Side-chain swaps in a minibinder against a Streptomyces I36 protein

The target is a Streptomyces protein of peptidase inhibitor family I36, possibly a single domain of it. The binding site combines a largely nonpolar helical stretch near the N-terminus with strands and loops toward the C-terminus.

Target sequence: MNARRKFLSVGAATVAALGATLVTAPDASARSMRGCDFPRVCFYKTQADYDAHRPTAAYKDVTSGFQKLGSRARGSVKAVNTRNDDGAIVTFANKPGTVCVQADSWWHFGSDVVTHIRIVDSPTC

The starting binder has 92 residues: GLKLLEELSKALSKVFKFAPKDTKQVKRAFQYIFNDFFEEKLRSKLSDKQWEKLVELQQKYQKMIREAKDPEEIEKLFNEFMKEVEKIIKSQ

Helices 1 and 2 of the binder meet the target's helical stretch. Helix 2 also runs along target residues D104 to H108, while helix 3 reaches from C100 to T124. Each step modifies the best design so far and is compared with it. All structures and outcomes here reflect how a predictive model sees the interface, and none comes from an experiment.

The first step, L4I+Q31M, is predicted to bind more weakly. Binder L4, in helix 1, only grazes target V10, whereas Q31, in helix 2, rests against target S105 and W106 and hydrogen-bonds to the W106 backbone. Methionine lacks the amide for that bond, a plausible cost, although the variant cannot be placed reliably on the target.

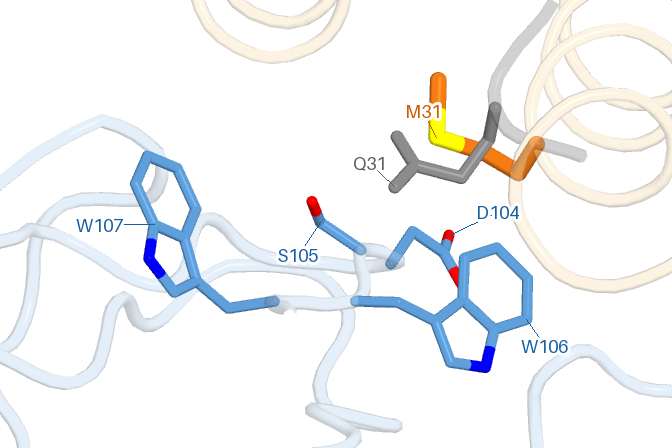
Q31M near target S105, W106 and W107, with the old side chain gray, the new one orange and target residues blue. Throughout, dashed lines are the polar contacts of just the one model drawn; the text goes by what most predictions agree on, which may be fewer bonds.

With Q25A+Q31H+F34M+N35Q, predicted affinity falls sharply. All lie in helix 2, where Q25 touches target L22, F34 lies against W107, and Q31 and N35 bond to the backbone at W106, with N35 also reaching that of H108. No dependable complex emerges. Backbone bonds demand precise geometry, so even lengthening asparagine to glutamine may disturb them.

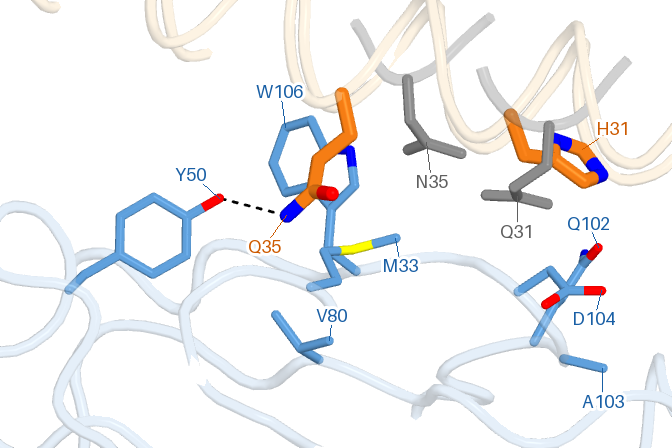
N35Q and Q31H near target Q102, D104 and W106.

R28Y+Q31V underperforms in silico. The helix 2 arginine forms a salt bridge with target D104, which tyrosine cannot replace, and valine offers the W106 backbone no side-chain bond. Either loss could matter, but the new contacts are too uncertain to read.

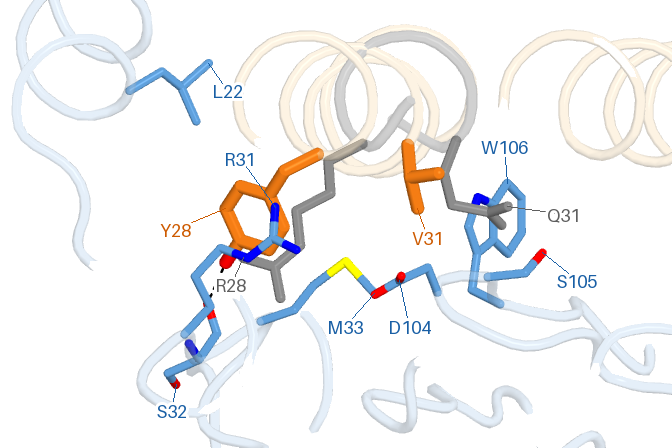
R28Y and Q31V near target D104, S105 and W106.

A11Q+V26I+Q31Y+V55L is a poorer predicted binder. It puts a polar group where helix 1 meets target V15, enlarges V26, which has no lasting target contact, sets a ring beside W106 and extends the helix 3 valine against W107. Crowding is possible, though the binder's position is unresolved.

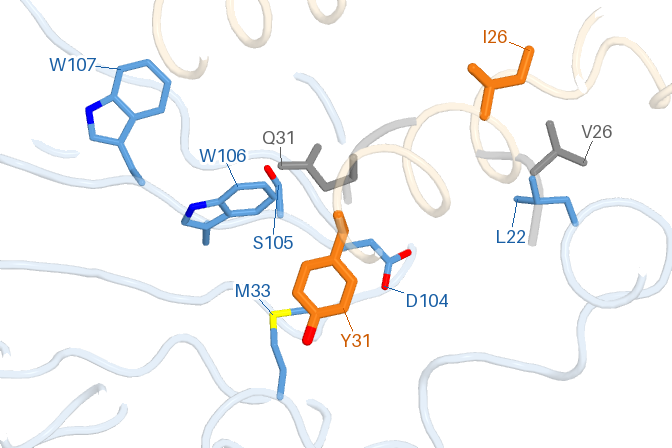
Q31Y and V26I near target L22, S105 and W106.

E7V+Q25R+Q59R+R66L is expected to reduce affinity greatly. Binder E7 and Q25 sit against target G11 and L22, while in helix 3 Q59 and R66 hydrogen-bond to the backbone of C100 and A103. Leucine cannot make such a bond, and arginine may be too long for the place of Q59. The model settles on no arrangement that would tell these effects apart.

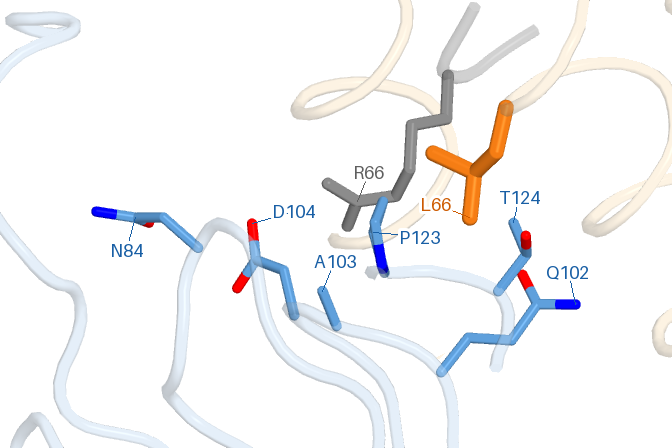
R66L near target N84, A103, P123 and T124.

L12M+V55L is predicted to bind far more weakly, again without a reliable placement. L12, in helix 1, has no persistent target contact, while V55 touches target W107. Both variants carrying V55L lose ground, hinting at limited room beside the indole ring, although neither tests it alone.

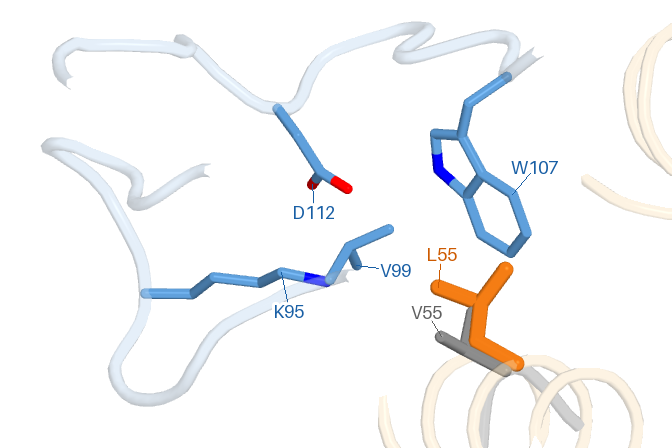
V55L, laid onto the earlier design's pose, near target K95, V99 and W107.

K24R+Q25A+E39Q+Q62F outperforms the starting design in silico and becomes the best design so far. In helix 2, Q39 keeps the contact with target H108 and adds a bond to its backbone, which an amide can donate and a carboxylate cannot. Binder E40 also gains a bond to H108, and the small, nonpolar A25 still touches L22. In helix 3, F62 extends the Q102 contact to S105. These gains seem to outweigh the lost salt bridges from binder positions 24 and 43 to target D27 and D112.

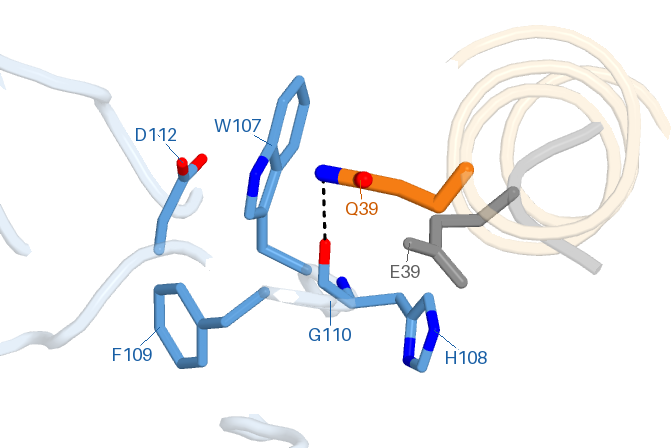
E39Q near target W107, H108 and F109.

Predicted affinity drops steeply with N35L+F62N. Binder N35 lies against target W107, and F62 against Q102 and S105. Leucine removes an amide from beside the target strand, while asparagine gives up a broad ring surface. Both are plausible costs, but the resulting complex is poorly defined.

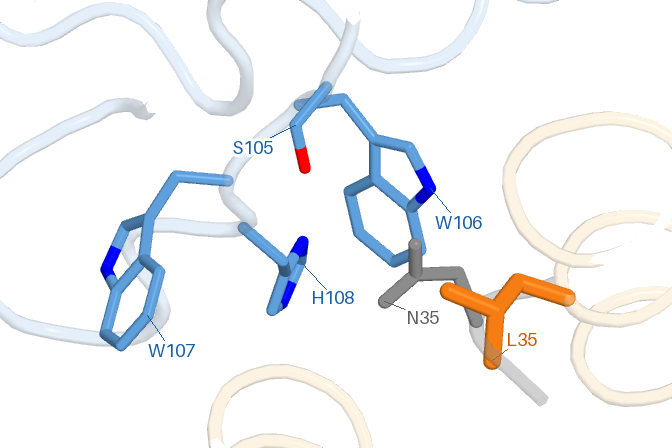
N35L near target W106, W107 and H108.

Y32L+I33A, both in helix 2, is expected to reduce affinity. Y32 touches target A17, and I33 covers T14 and L18. After the swaps the binder shifts: L32 meets W106 instead, A33 holds no regular contact, and binder V15 leaves target L18. The smaller side chains appear to loosen the hold on the target's nonpolar helix.

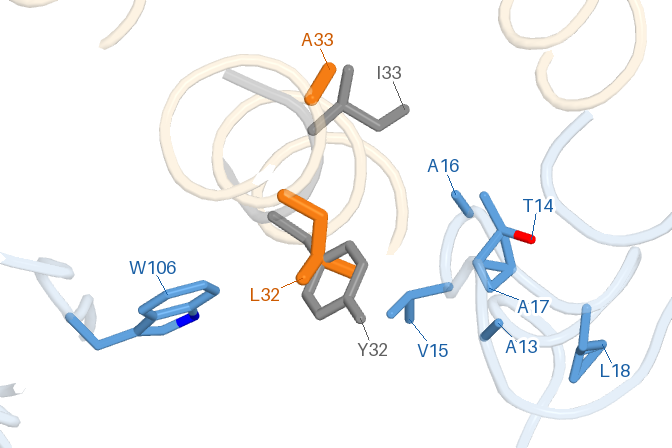
Y32L and I33A near target T14, A17, L18 and W106.

A19V+R24Q+R28Q+K45W is a much poorer predicted binder. R28 lies along target T21 and W106 and pairs with D104, whereas Q28 only brushes W106. The binder moves, and E40 loses its bond to H108. Loop residue V19 keeps the L22 contact, Q24 bonds to D104, and W45 newly reaches target A3, K6 and F7, yet these apparently fail to make up for the arginine's charge and reach.

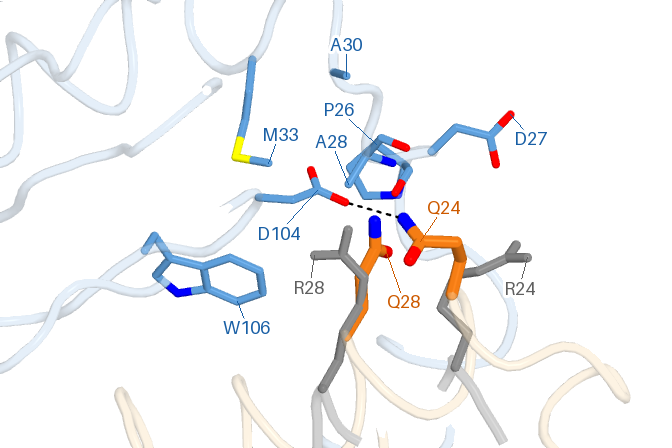
R28Q and R24Q near target D27, D104 and W106.

A29L+Q59W underperforms by a wide margin in silico. Binder A29, in helix 2, sits against target L18, and Q59 bonds to the C100 backbone. Both replacements are much bulkier and may not fit, though no trustworthy structure is available to check.

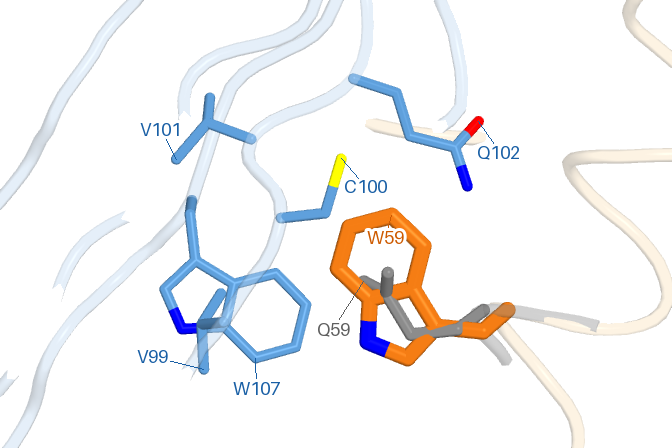
Q59W near target V99, C100 and W107.

L4S+L8I+A11V+Q31A is expected to lower affinity substantially. In helix 1, L4 touches target F7, while L8 and A11 only skim T14 and L18. Serine gives up nonpolar surface, and alanine at 31 removes the amide that bonds to the W106 backbone. With the binding arrangement uncertain, the cause remains open.

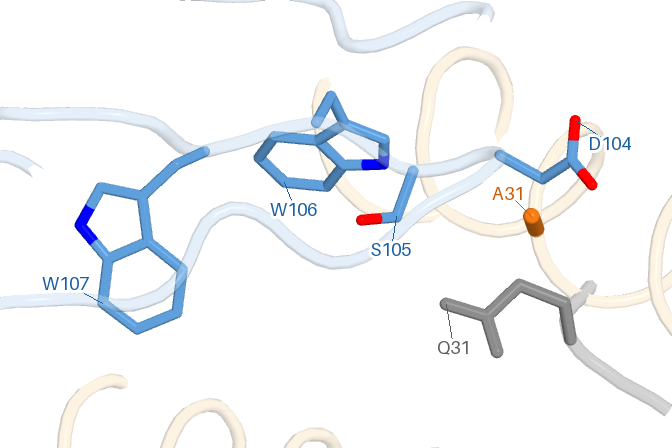
Q31A near target S105, W106 and W107.

For R28A+Y32P+I33E+Q39N, predicted affinity falls a long way, and the model cannot position the binder with confidence. The swaps remove the charge facing target D104, put proline into helix 2 opposite A17, bring an acid to T14 and L18, and shorten the amide at H108. A distorted helix or a buried charge could each account for this.

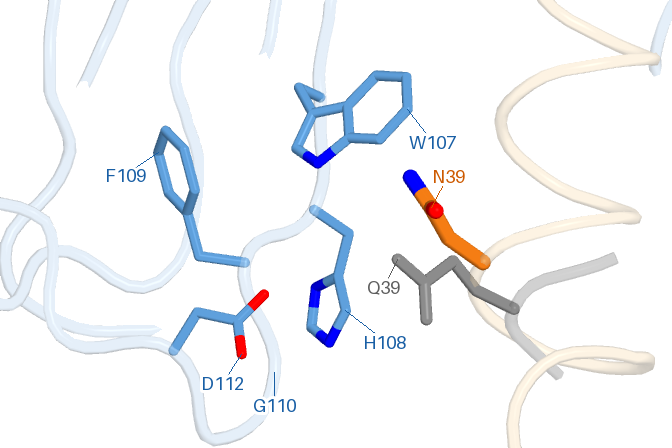
Q39N near target W107, H108 and F109.

Q31N+F62H is predicted to bind more tightly and is carried forward. N31 keeps the bond to the target W106 backbone and gains a bond to W106 itself, while H62 retains Q102 but leaves S105. As the binder shifts, Y32 gains target L18 and N35 gains W106, although F37 parts from V10 and E40 from H108. N31 is the only replacement tried here that preserves the amide, which suggests that this group matters, but H62 may share the credit.

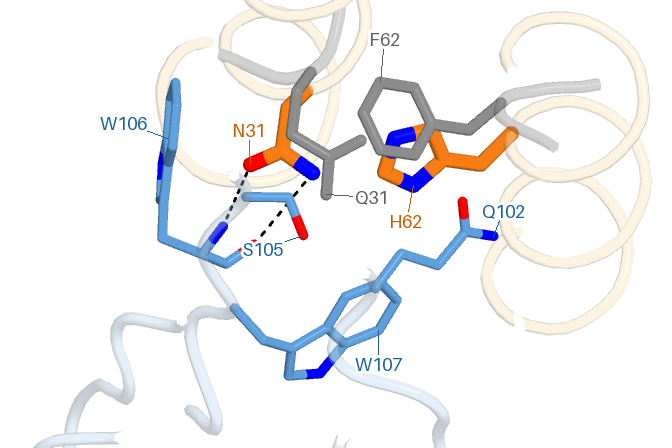
Q31N and F62H near target Q102, S105 and W106.

Q39V+R43E, in helix 2, is a far poorer predicted binder. Valine still touches target H108, as glutamine does. R43 has no stable target contact, E43 only grazes H108, G110 and S111, and binder Q59 loses its close fit against C100. These small changes explain little, though the new acid may be repelled by nearby target D112.

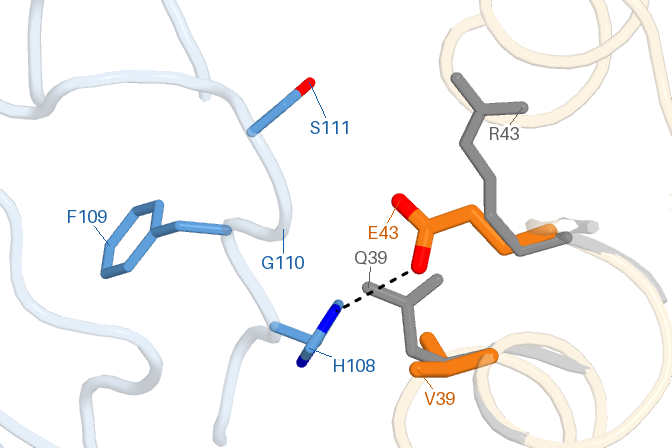
Q39V and R43E near target H108, G110 and S111.

P20G+V55R is predicted to bind much more weakly and gives no convincing complex. P20 has no consistent target contact, but glycine may loosen its loop. Arginine at 55 puts a long, charged side chain where a compact one meets target W107, probably a poor match.

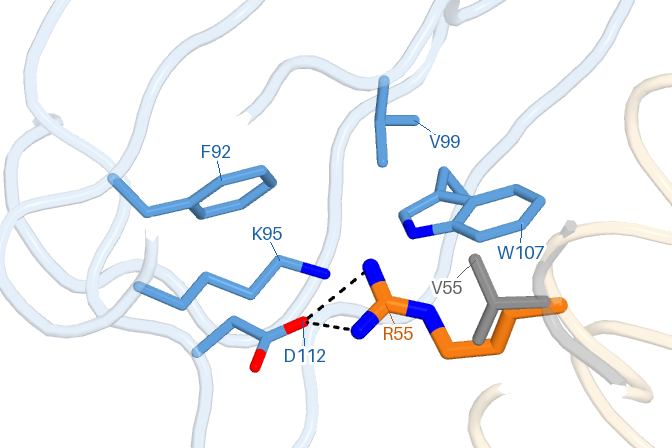
V55R near target K95, V99 and W107.

With Q39V+R66H, predicted affinity rises, and both swaps are kept. V39 maintains the contact with target H108, although binder N35 no longer presses against that residue. H66 stays against P123 and T124 but gives up the arginine's bonds to the N84 and A103 backbone, so the contacts do not explain the gain. The tolerance of V39 here casts suspicion on R43E in the earlier pairing, unless H66 is compensating.

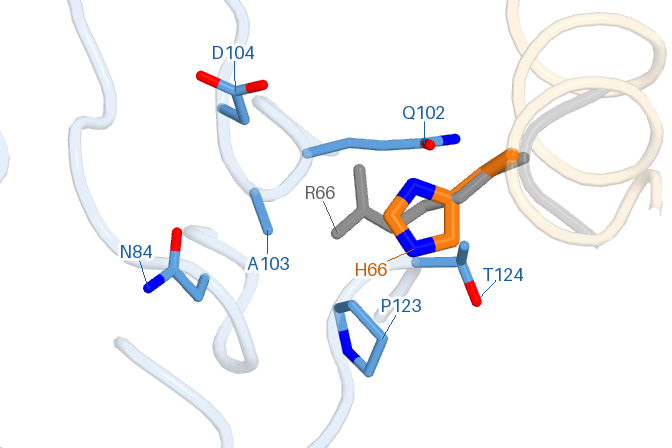
R66H near target N84, A103, P123 and T124.

This design is the best overall. It differs from the start by K24R+Q25A+Q31N+E39V+Q62H+R66H, has a confidently modelled interface and is predicted to bind far more tightly.

Final sequence: GLKLLEELSKALSKVFKFAPKDTRAVKRAFNYIFNDFFVEKLRSKLSDKQWEKLVELQQKYHKMIHEAKDPEEIEKLFNEFMKEVEKIIKSQ

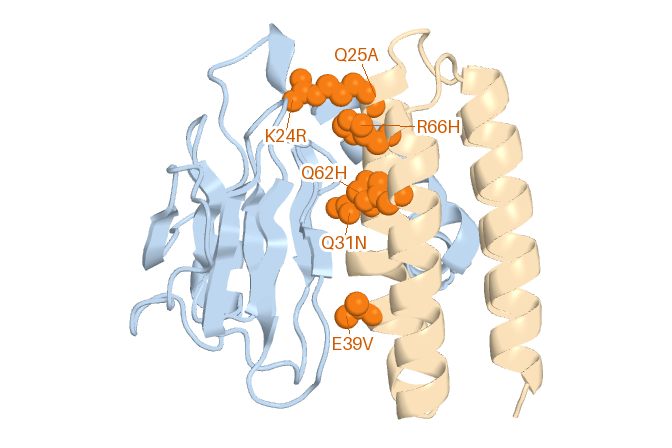
The final complex, with the target pale blue, the binder pale orange and side chains that differ from the start as orange spheres.

Because every step combines swaps, the preferences of single positions remain inferences. The predictions favor an interface centered on target W106 to H108, with short amides at binder positions 31 and 35 bonding to the backbone, and F34 and a compact V55 against W107. They favor arginines at 24 and 28 opposite target D104, glutamine at 59 for the C100 backbone, and nonpolar cover for T14 to L22 from binder A11, V15, A25, Y32 and F37. Valine at 39 and histidines at 62 and 66 suit H108, Q102 and P123 to T124 in the final model. They disfavor losing the amides or R28, adding bulk at 29, 55 or 59, shrinking 32 and 33 together, and placing proline in helix 2 or an acid at 33 or 43.